The target was a Rap1a immunity protein domain-containing protein from Gammaproteobacteria.

Target sequence: MRVCLLGFLMFALPLQAQETPQVLGYGVRSCEHYNDVFEGWENGQAEQIAEYLHYRDWLTGLVTGLSLATATDVLKGVEVKGAMRRIQVYCDEHPTDDFFTATMDLIRILSGLK

Starting nanobody, numbered sequentially rather than by an antibody scheme: EVQLVESGGGLVQPGGSLRLSCAASGFTIIPYVMGWFRQAPGQEREFVALITPGGDFTDYEDSAKGRFTISRDNAKNTVYLQMNSLKPEDTGVYFCAAIRYDVITGETTVYWGQGTQVTVSS

Every structure here was predicted, and every verdict on binding was computed from those structures rather than measured.

The first mutant changed the binder's threonine 52 to leucine in CDR2 and tyrosine 101 to lysine in CDR3. Thr52 had only grazed target Leu53, whereas Tyr101 had hydrogen-bonded to target Arg29 and Glu51 and rested against Ala50, Glu51 and His54. Predicted affinity came out far behind that of the starting design. No reliable bound structure emerged. Trading a well-connected ring for a positive charge near Arg29 was a plausible cause, but the two mutations were not separated.

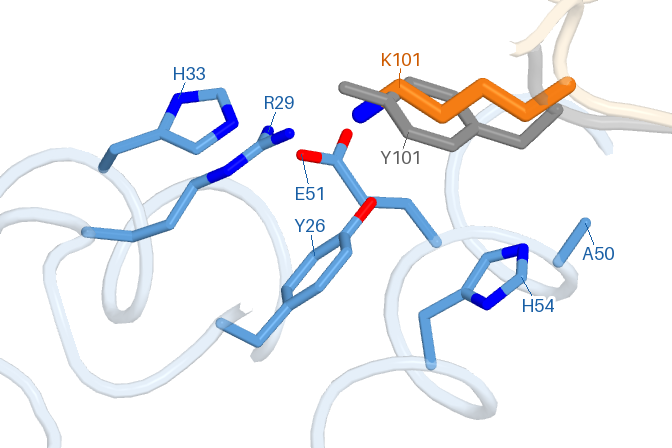
Tyrosine 101 to lysine, overlaid on the earlier pose, with the old side chain gray, the new one orange and target residues, including Arg29, Glu51 and His54, blue. Only one of the repeated predictions is pictured each time, with dashes for its possible hydrogen bonds; only those that persist from model to model count as bonds in the text.

Again from the starting design, the next mutant took tyrosine 101 to tryptophan, changing the ring that sat against target Ala50, Glu51 and His54. In predicted binding, the advantage went to the starting design by a wide margin. The mutant could not be placed with confidence. Tryptophan is bulkier and lacks the tyrosine hydroxyl, so it may have fitted this partly polar site poorly.

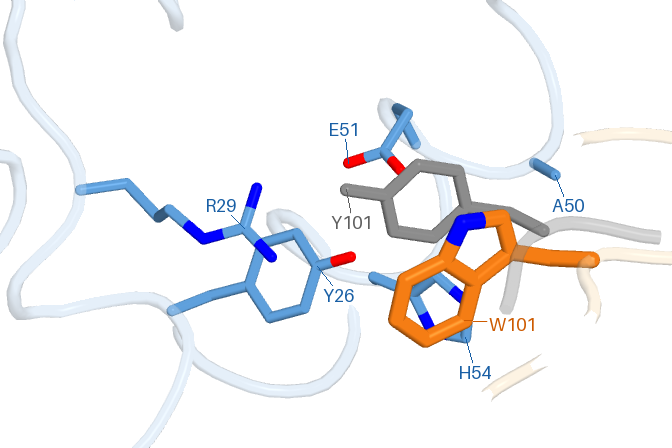
Tyrosine 101 to tryptophan, beside target Tyr26, Arg29, Ala50, Glu51 and His54.

Tyrosine 101 to histidine replaced the same residue, the hydrogen-bonding partner of target Arg29 and Glu51. This mutation helped predicted binding, and the mutant became the best design so far. His101 kept the bond to Glu51 and the contacts with Ala50, Glu51 and His54, adding a hydrogen bond to target Tyr26 and a backbone-mediated one with His54. The Arg29 bond disappeared, as did one from binder Thr108 to the backbone of target Glu47. A compact polar ring seemed to suit the site.

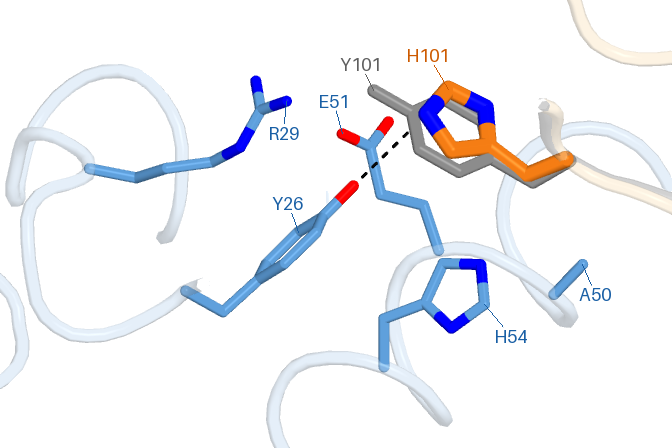
Tyrosine 101 to histidine, beside target Tyr26, Arg29, Ala50, Glu51 and His54.

With His101 carried forward, aspartate 59 to tyrosine altered a CDR2 residue that had formed a salt bridge with target Lys81. Modelled binding dropped steeply. There was no dependable complex to inspect, but a neutral ring cannot make that charge pair, and its loss was the likely explanation.

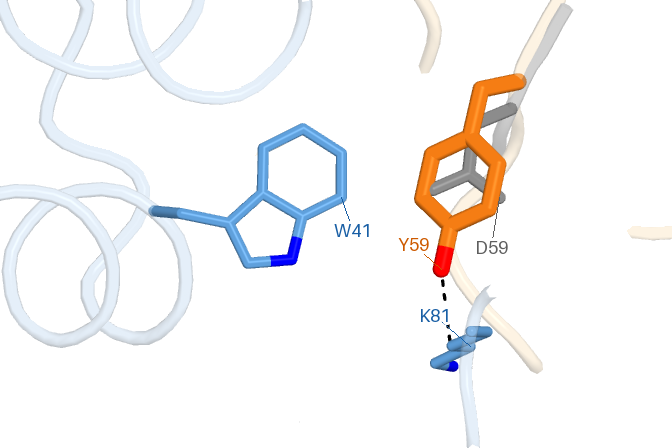
Aspartate 59 to tyrosine, with target Trp41 and Lys81.

Threonine 108 to lysine changed a CDR3 residue that had leaned on target Glu47. The binder was predicted to hold the target less tightly than the best design so far. Lys108 did form a salt bridge with target Glu51 and a hydrogen bond to Gln48, and binder His101 gained a hydrogen bond to target His54. These contacts did not explain the decline, and they showed that extra polar interactions need not add up to a better design.

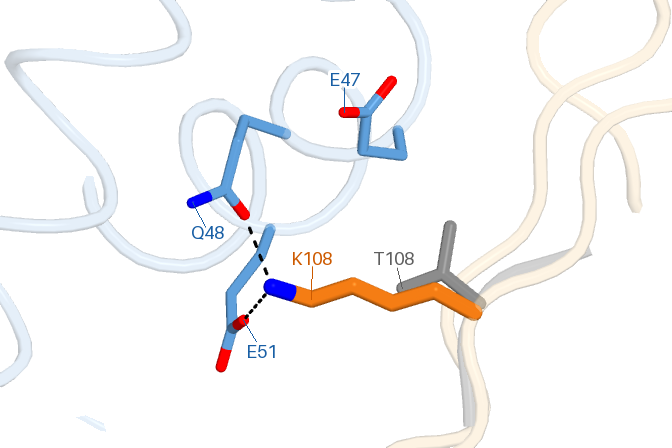
Threonine 108 to lysine, with target Glu47, Gln48 and Glu51.

A double mutant combined phenylalanine 57 to isoleucine in CDR2 with valine 110 to alanine in CDR3. Phe57 had lain against target Leu53 and Arg56, and Val110 against target Ala46 and Glu47. Computed binding got much worse than for the best design so far, and the binder's placement became uncertain. Both mutations removed nonpolar surface, which probably loosened the fit, though this mutant alone could not apportion the blame.

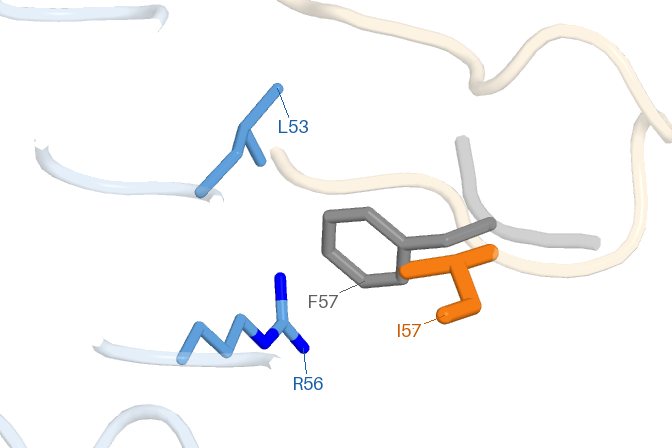
Phenylalanine 57 to isoleucine, with target Leu53 and Arg56.

Isoleucine 99 to glycine came next, at a CDR3 position that had nestled against Ala46 and Ile49 on a target helix. Set against the best design so far, its predicted affinity fell far behind. No convincing binding mode was found. Glycine would take away the hydrophobic contact and make the base of the loop more flexible, and either effect could have mattered.

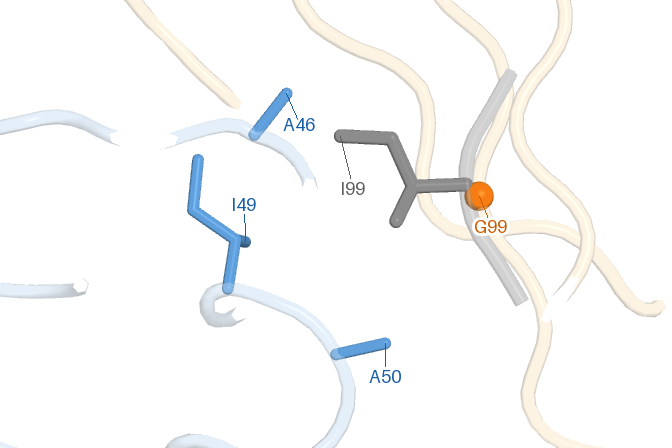
Isoleucine 99 to glycine, overlaid on the earlier pose, with target Ala46, Ile49 and Ala50.

Valine 103 to aspartate put a charge where CDR3 had touched target Tyr26 and His54. The predicted advantage in binding went to the mutant, making His101 with Asp103 the best design so far. Asp103 stayed against Tyr26, hydrogen-bonded to both Tyr26 and His54, and formed a salt bridge with target Arg29. Binder His101 meanwhile gave up its Tyr26 bond, its backbone-mediated bond with His54 and its Ala50 contact. The short carboxylate apparently made better use of these polar neighbours than valine could.

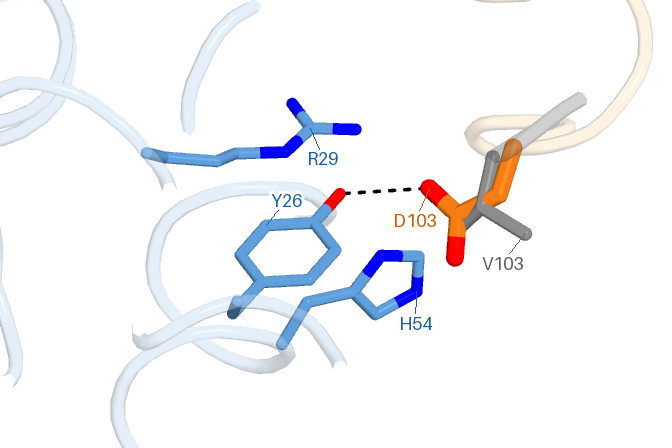
Valine 103 to aspartate, with target Tyr26, Arg29 and His54.

Aspartate 103 to tryptophan then replaced that new partner of target Tyr26, Arg29 and His54. The mutation severely hindered predicted binding. Trp103 made only glancing contact with Tyr26 and His54, and although binder His101 recovered its earlier interactions, they did not compensate. The large ring presumably could neither settle into the site nor stand in for the aspartate's polar bonds.

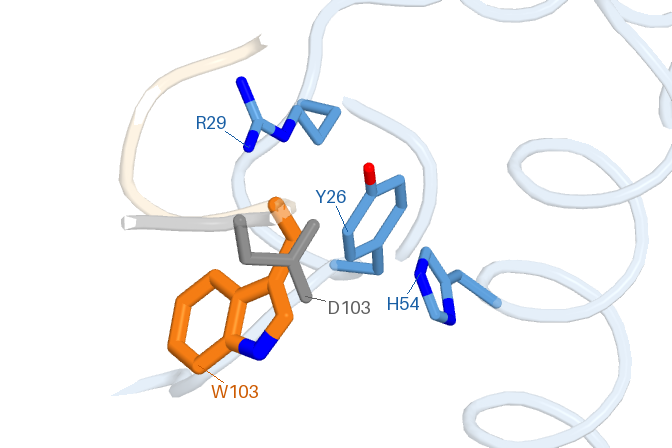
Aspartate 103 to tryptophan, with target Tyr26, Arg29 and His54.

In CDR1, valine 33 to methionine changed a residue that had been in contact with target Leu53. Modelled binding fell sharply from the best design so far, and no trustworthy complex was obtained. Since methionine is also hydrophobic, the result suggested that shape mattered here, with a short branched side chain fitting against the helix better than a long one.

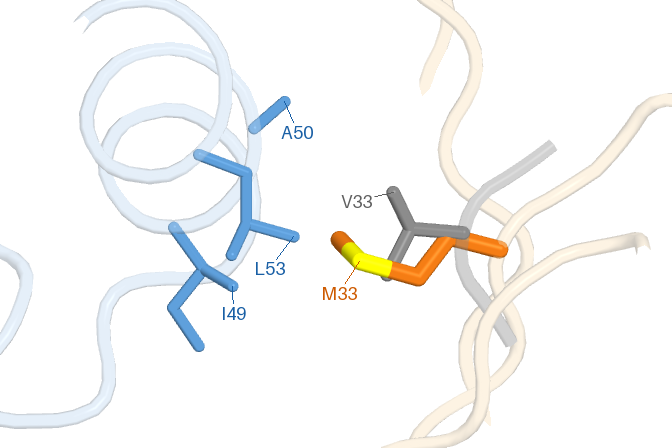
Valine 33 to methionine, with target Ile49, Ala50 and Leu53.

Phenylalanine 57 to isoleucine was then made alone on the best design so far, where the ring still lay against target Leu53 and Arg56. The mutant was expected to bind far less tightly. Ile57 merely brushed target Arg56 and Asp57, and its Leu53 contact was gone. Isoleucine probably lacked the reach and flat face of the ring. At least in this background, the mutation was damaging without any change at binder position 110.

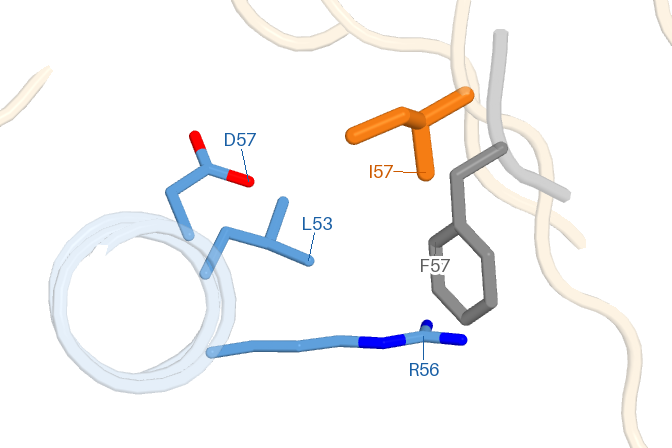
Phenylalanine 57 to isoleucine, with target Leu53, Arg56 and Asp57.

Another mutant paired histidine 101 to tyrosine with aspartate 103 to glutamate. His101 had hydrogen-bonded to target Glu51 and touched His54, while Asp103 had bonded to target Tyr26, Arg29 and His54. Predicted binding got worse. Tyr101 regained its original contacts, including the bond to Arg29, and binder Thr108 again bonded to the backbone of target Glu47. Glu103 still touched Tyr26 and bonded to His54, but lacked the Tyr26 hydrogen bond and the salt bridge. The two larger residues may have shared this patch less comfortably, although neither was tested alone in this background.

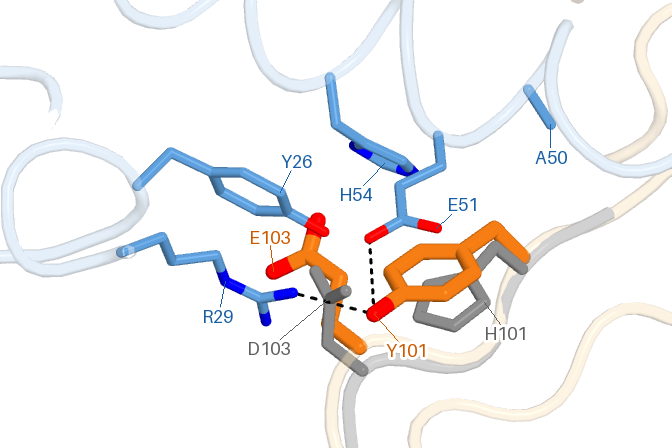
Histidine 101 to tyrosine and aspartate 103 to glutamate, with target Tyr26, Arg29, Glu51 and His54.

Isoleucine 99 to leucine was combined with histidine 101 to methionine. Ile99 had sat against target Ala46 and Ile49, and His101 against target Glu51 and His54. Computed affinity came out far behind the best design so far, with no well-defined bound arrangement. The shifted branching at 99, the loss of a polar ring at 101, or both could have been responsible.

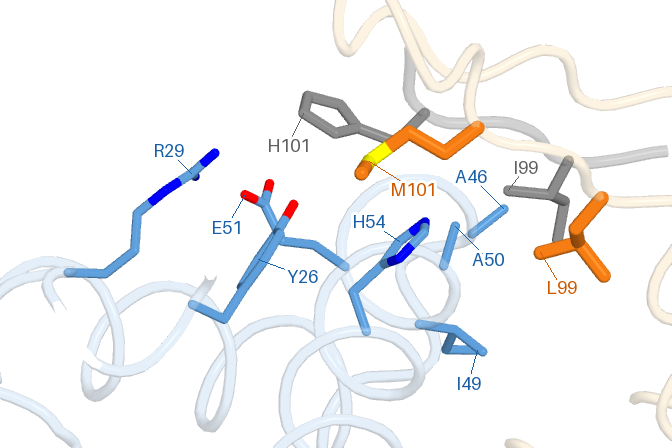
Isoleucine 99 to leucine and histidine 101 to methionine, with target Ala46, Ile49, Glu51 and His54.

Aspartate 59 to serine revisited the binder's salt bridge with target Lys81. The binding prediction strongly favored the best design so far, and left the mutant's position unresolved. Small, polar serine had now fared poorly just as bulky tyrosine had, which pointed to the missing negative charge more than to side-chain size.

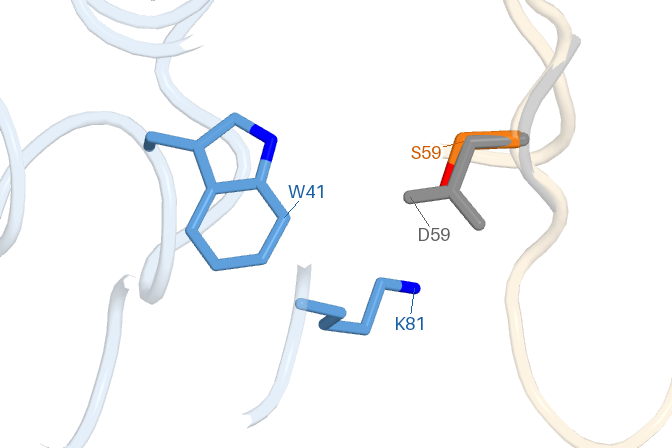
Aspartate 59 to serine, overlaid on the earlier pose, with target Trp41 and Lys81.

The next mutant carried glycine 54 to alanine in CDR2 and arginine 100 to tyrosine in CDR3. Gly54 had made no consistent contact with the target, and Arg100 had only skimmed target Ala50. Together the mutations helped predicted binding, and both joined the best design so far. The new residues touched the target no more than the old ones had. Elsewhere, binder Val33 and His101 gained contact with Ala50, while His101 lost its hydrogen bond to target Glu51 and Asp103 its salt bridge with target Arg29. The contacts gave no clear explanation. An indirect effect on loop shape was possible, and neither mutation could be credited alone.

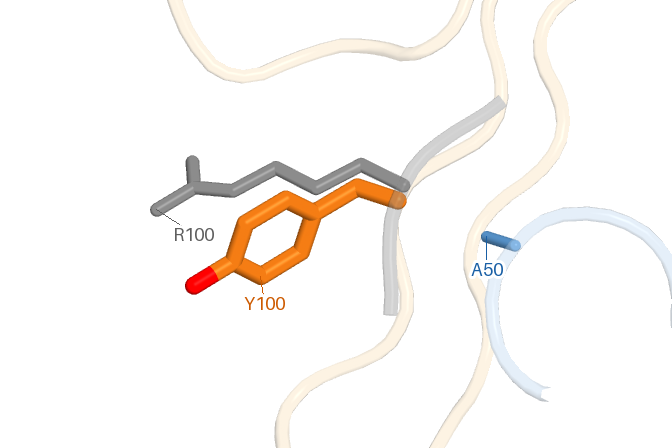
Arginine 100 to tyrosine, with target Ala50.

On that background, histidine 101 to tyrosine was paired with aspartate 103 to proline. His101 had touched target Ala50, Glu51 and His54, and Asp103 had hydrogen-bonded to target Tyr26 and His54. Modelled binding dropped. Tyr101 bonded to target Arg29 and Glu51, Pro103 rested on Tyr26 with a backbone hydrogen bond to Arg29, and binder Thr108 regained its bond to the backbone of target Glu47. Losing the aspartate's hydrogen bonds may have outweighed these gains, though the tyrosine could also have contributed.

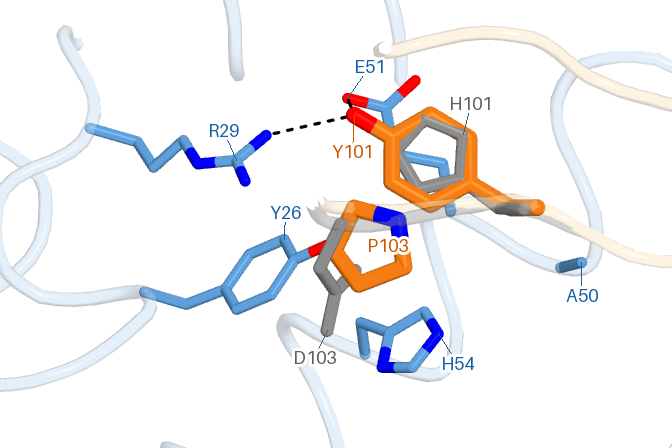
Histidine 101 to tyrosine and aspartate 103 to proline, with target Tyr26, Arg29, Glu51 and His54.

Valine 33 to aspartate changed the CDR1 residue that now touched both Ala50 and Leu53 of the target. The binder was predicted to bind much less tightly than the best design so far, and it found no reliable seat on the target. Burying a charge against those nonpolar side chains would probably be costly. Taken with the methionine result, this suggested a need for something both compact and hydrophobic.

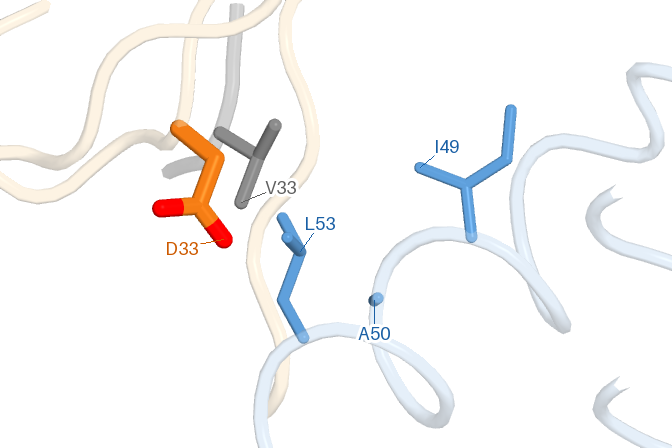
Valine 33 to aspartate, with target Ile49, Ala50 and Leu53.

Phenylalanine 57 to glutamate put an acid in place of the ring that lay on target Leu53 and Arg56. Computed binding got worse than for the best design so far. Glu57 formed a salt bridge with Arg56, but lost the Leu53 contact and sat near the like charge of target Asp57. The new charge pair seemed to repay only part of what the ring had provided.

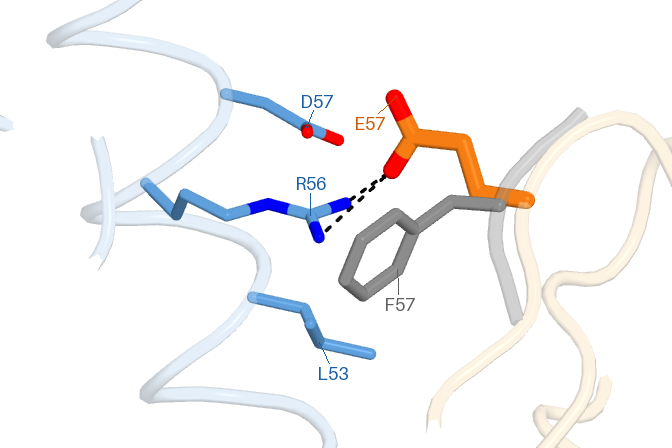
Phenylalanine 57 to glutamate, with target Leu53, Arg56 and Asp57.

The best design overall carried glycine 54 to alanine, arginine 100 to tyrosine, tyrosine 101 to histidine and valine 103 to aspartate. It was predicted to bind far better than the starting nanobody, with a confidently modelled interface.

Final sequence: EVQLVESGGGLVQPGGSLRLSCAASGFTIIPYVMGWFRQAPGQEREFVALITPAGDFTDYEDSAKGRFTISRDNAKNTVYLQMNSLKPEDTGVYFCAAIYHDDITGETTVYWGQGTQVTVSS

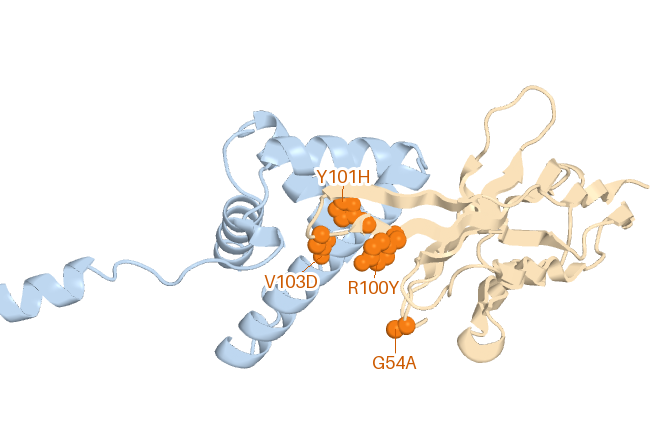
The whole final complex, with the target pale blue, the binder pale orange and the side chains that differ from the start as orange spheres.

Overall, the predictions favored a binder that covered the target's helical stretch of Ala46, Ile49, Ala50 and Leu53 with closely fitting hydrophobic side chains: compact Val33, aromatic Phe57 and branched Ile99. Binder Val110 and the framework residues Phe37, Phe47 and Trp112 extended that surface, though none was tested alone. At the polar patch of target Tyr26, Arg29, Glu51 and His54, they preferred a small polar ring at binder position 101 and a short acid at 103. They also favored keeping Asp59 opposite target Lys81 and Thr108 beside target Glu47, and taking Ala54 and Tyr100 as a pair despite their minimal contact with the target.

The changes to avoid in the binder, by these predictions, were tryptophan at 101 or 103, a long or charged residue at 33, glycine at 99, loss of the ring at 57 and loss of the acid at 59. New salt bridges from Lys108 or Glu57 were not enough to justify replacing the residues already there.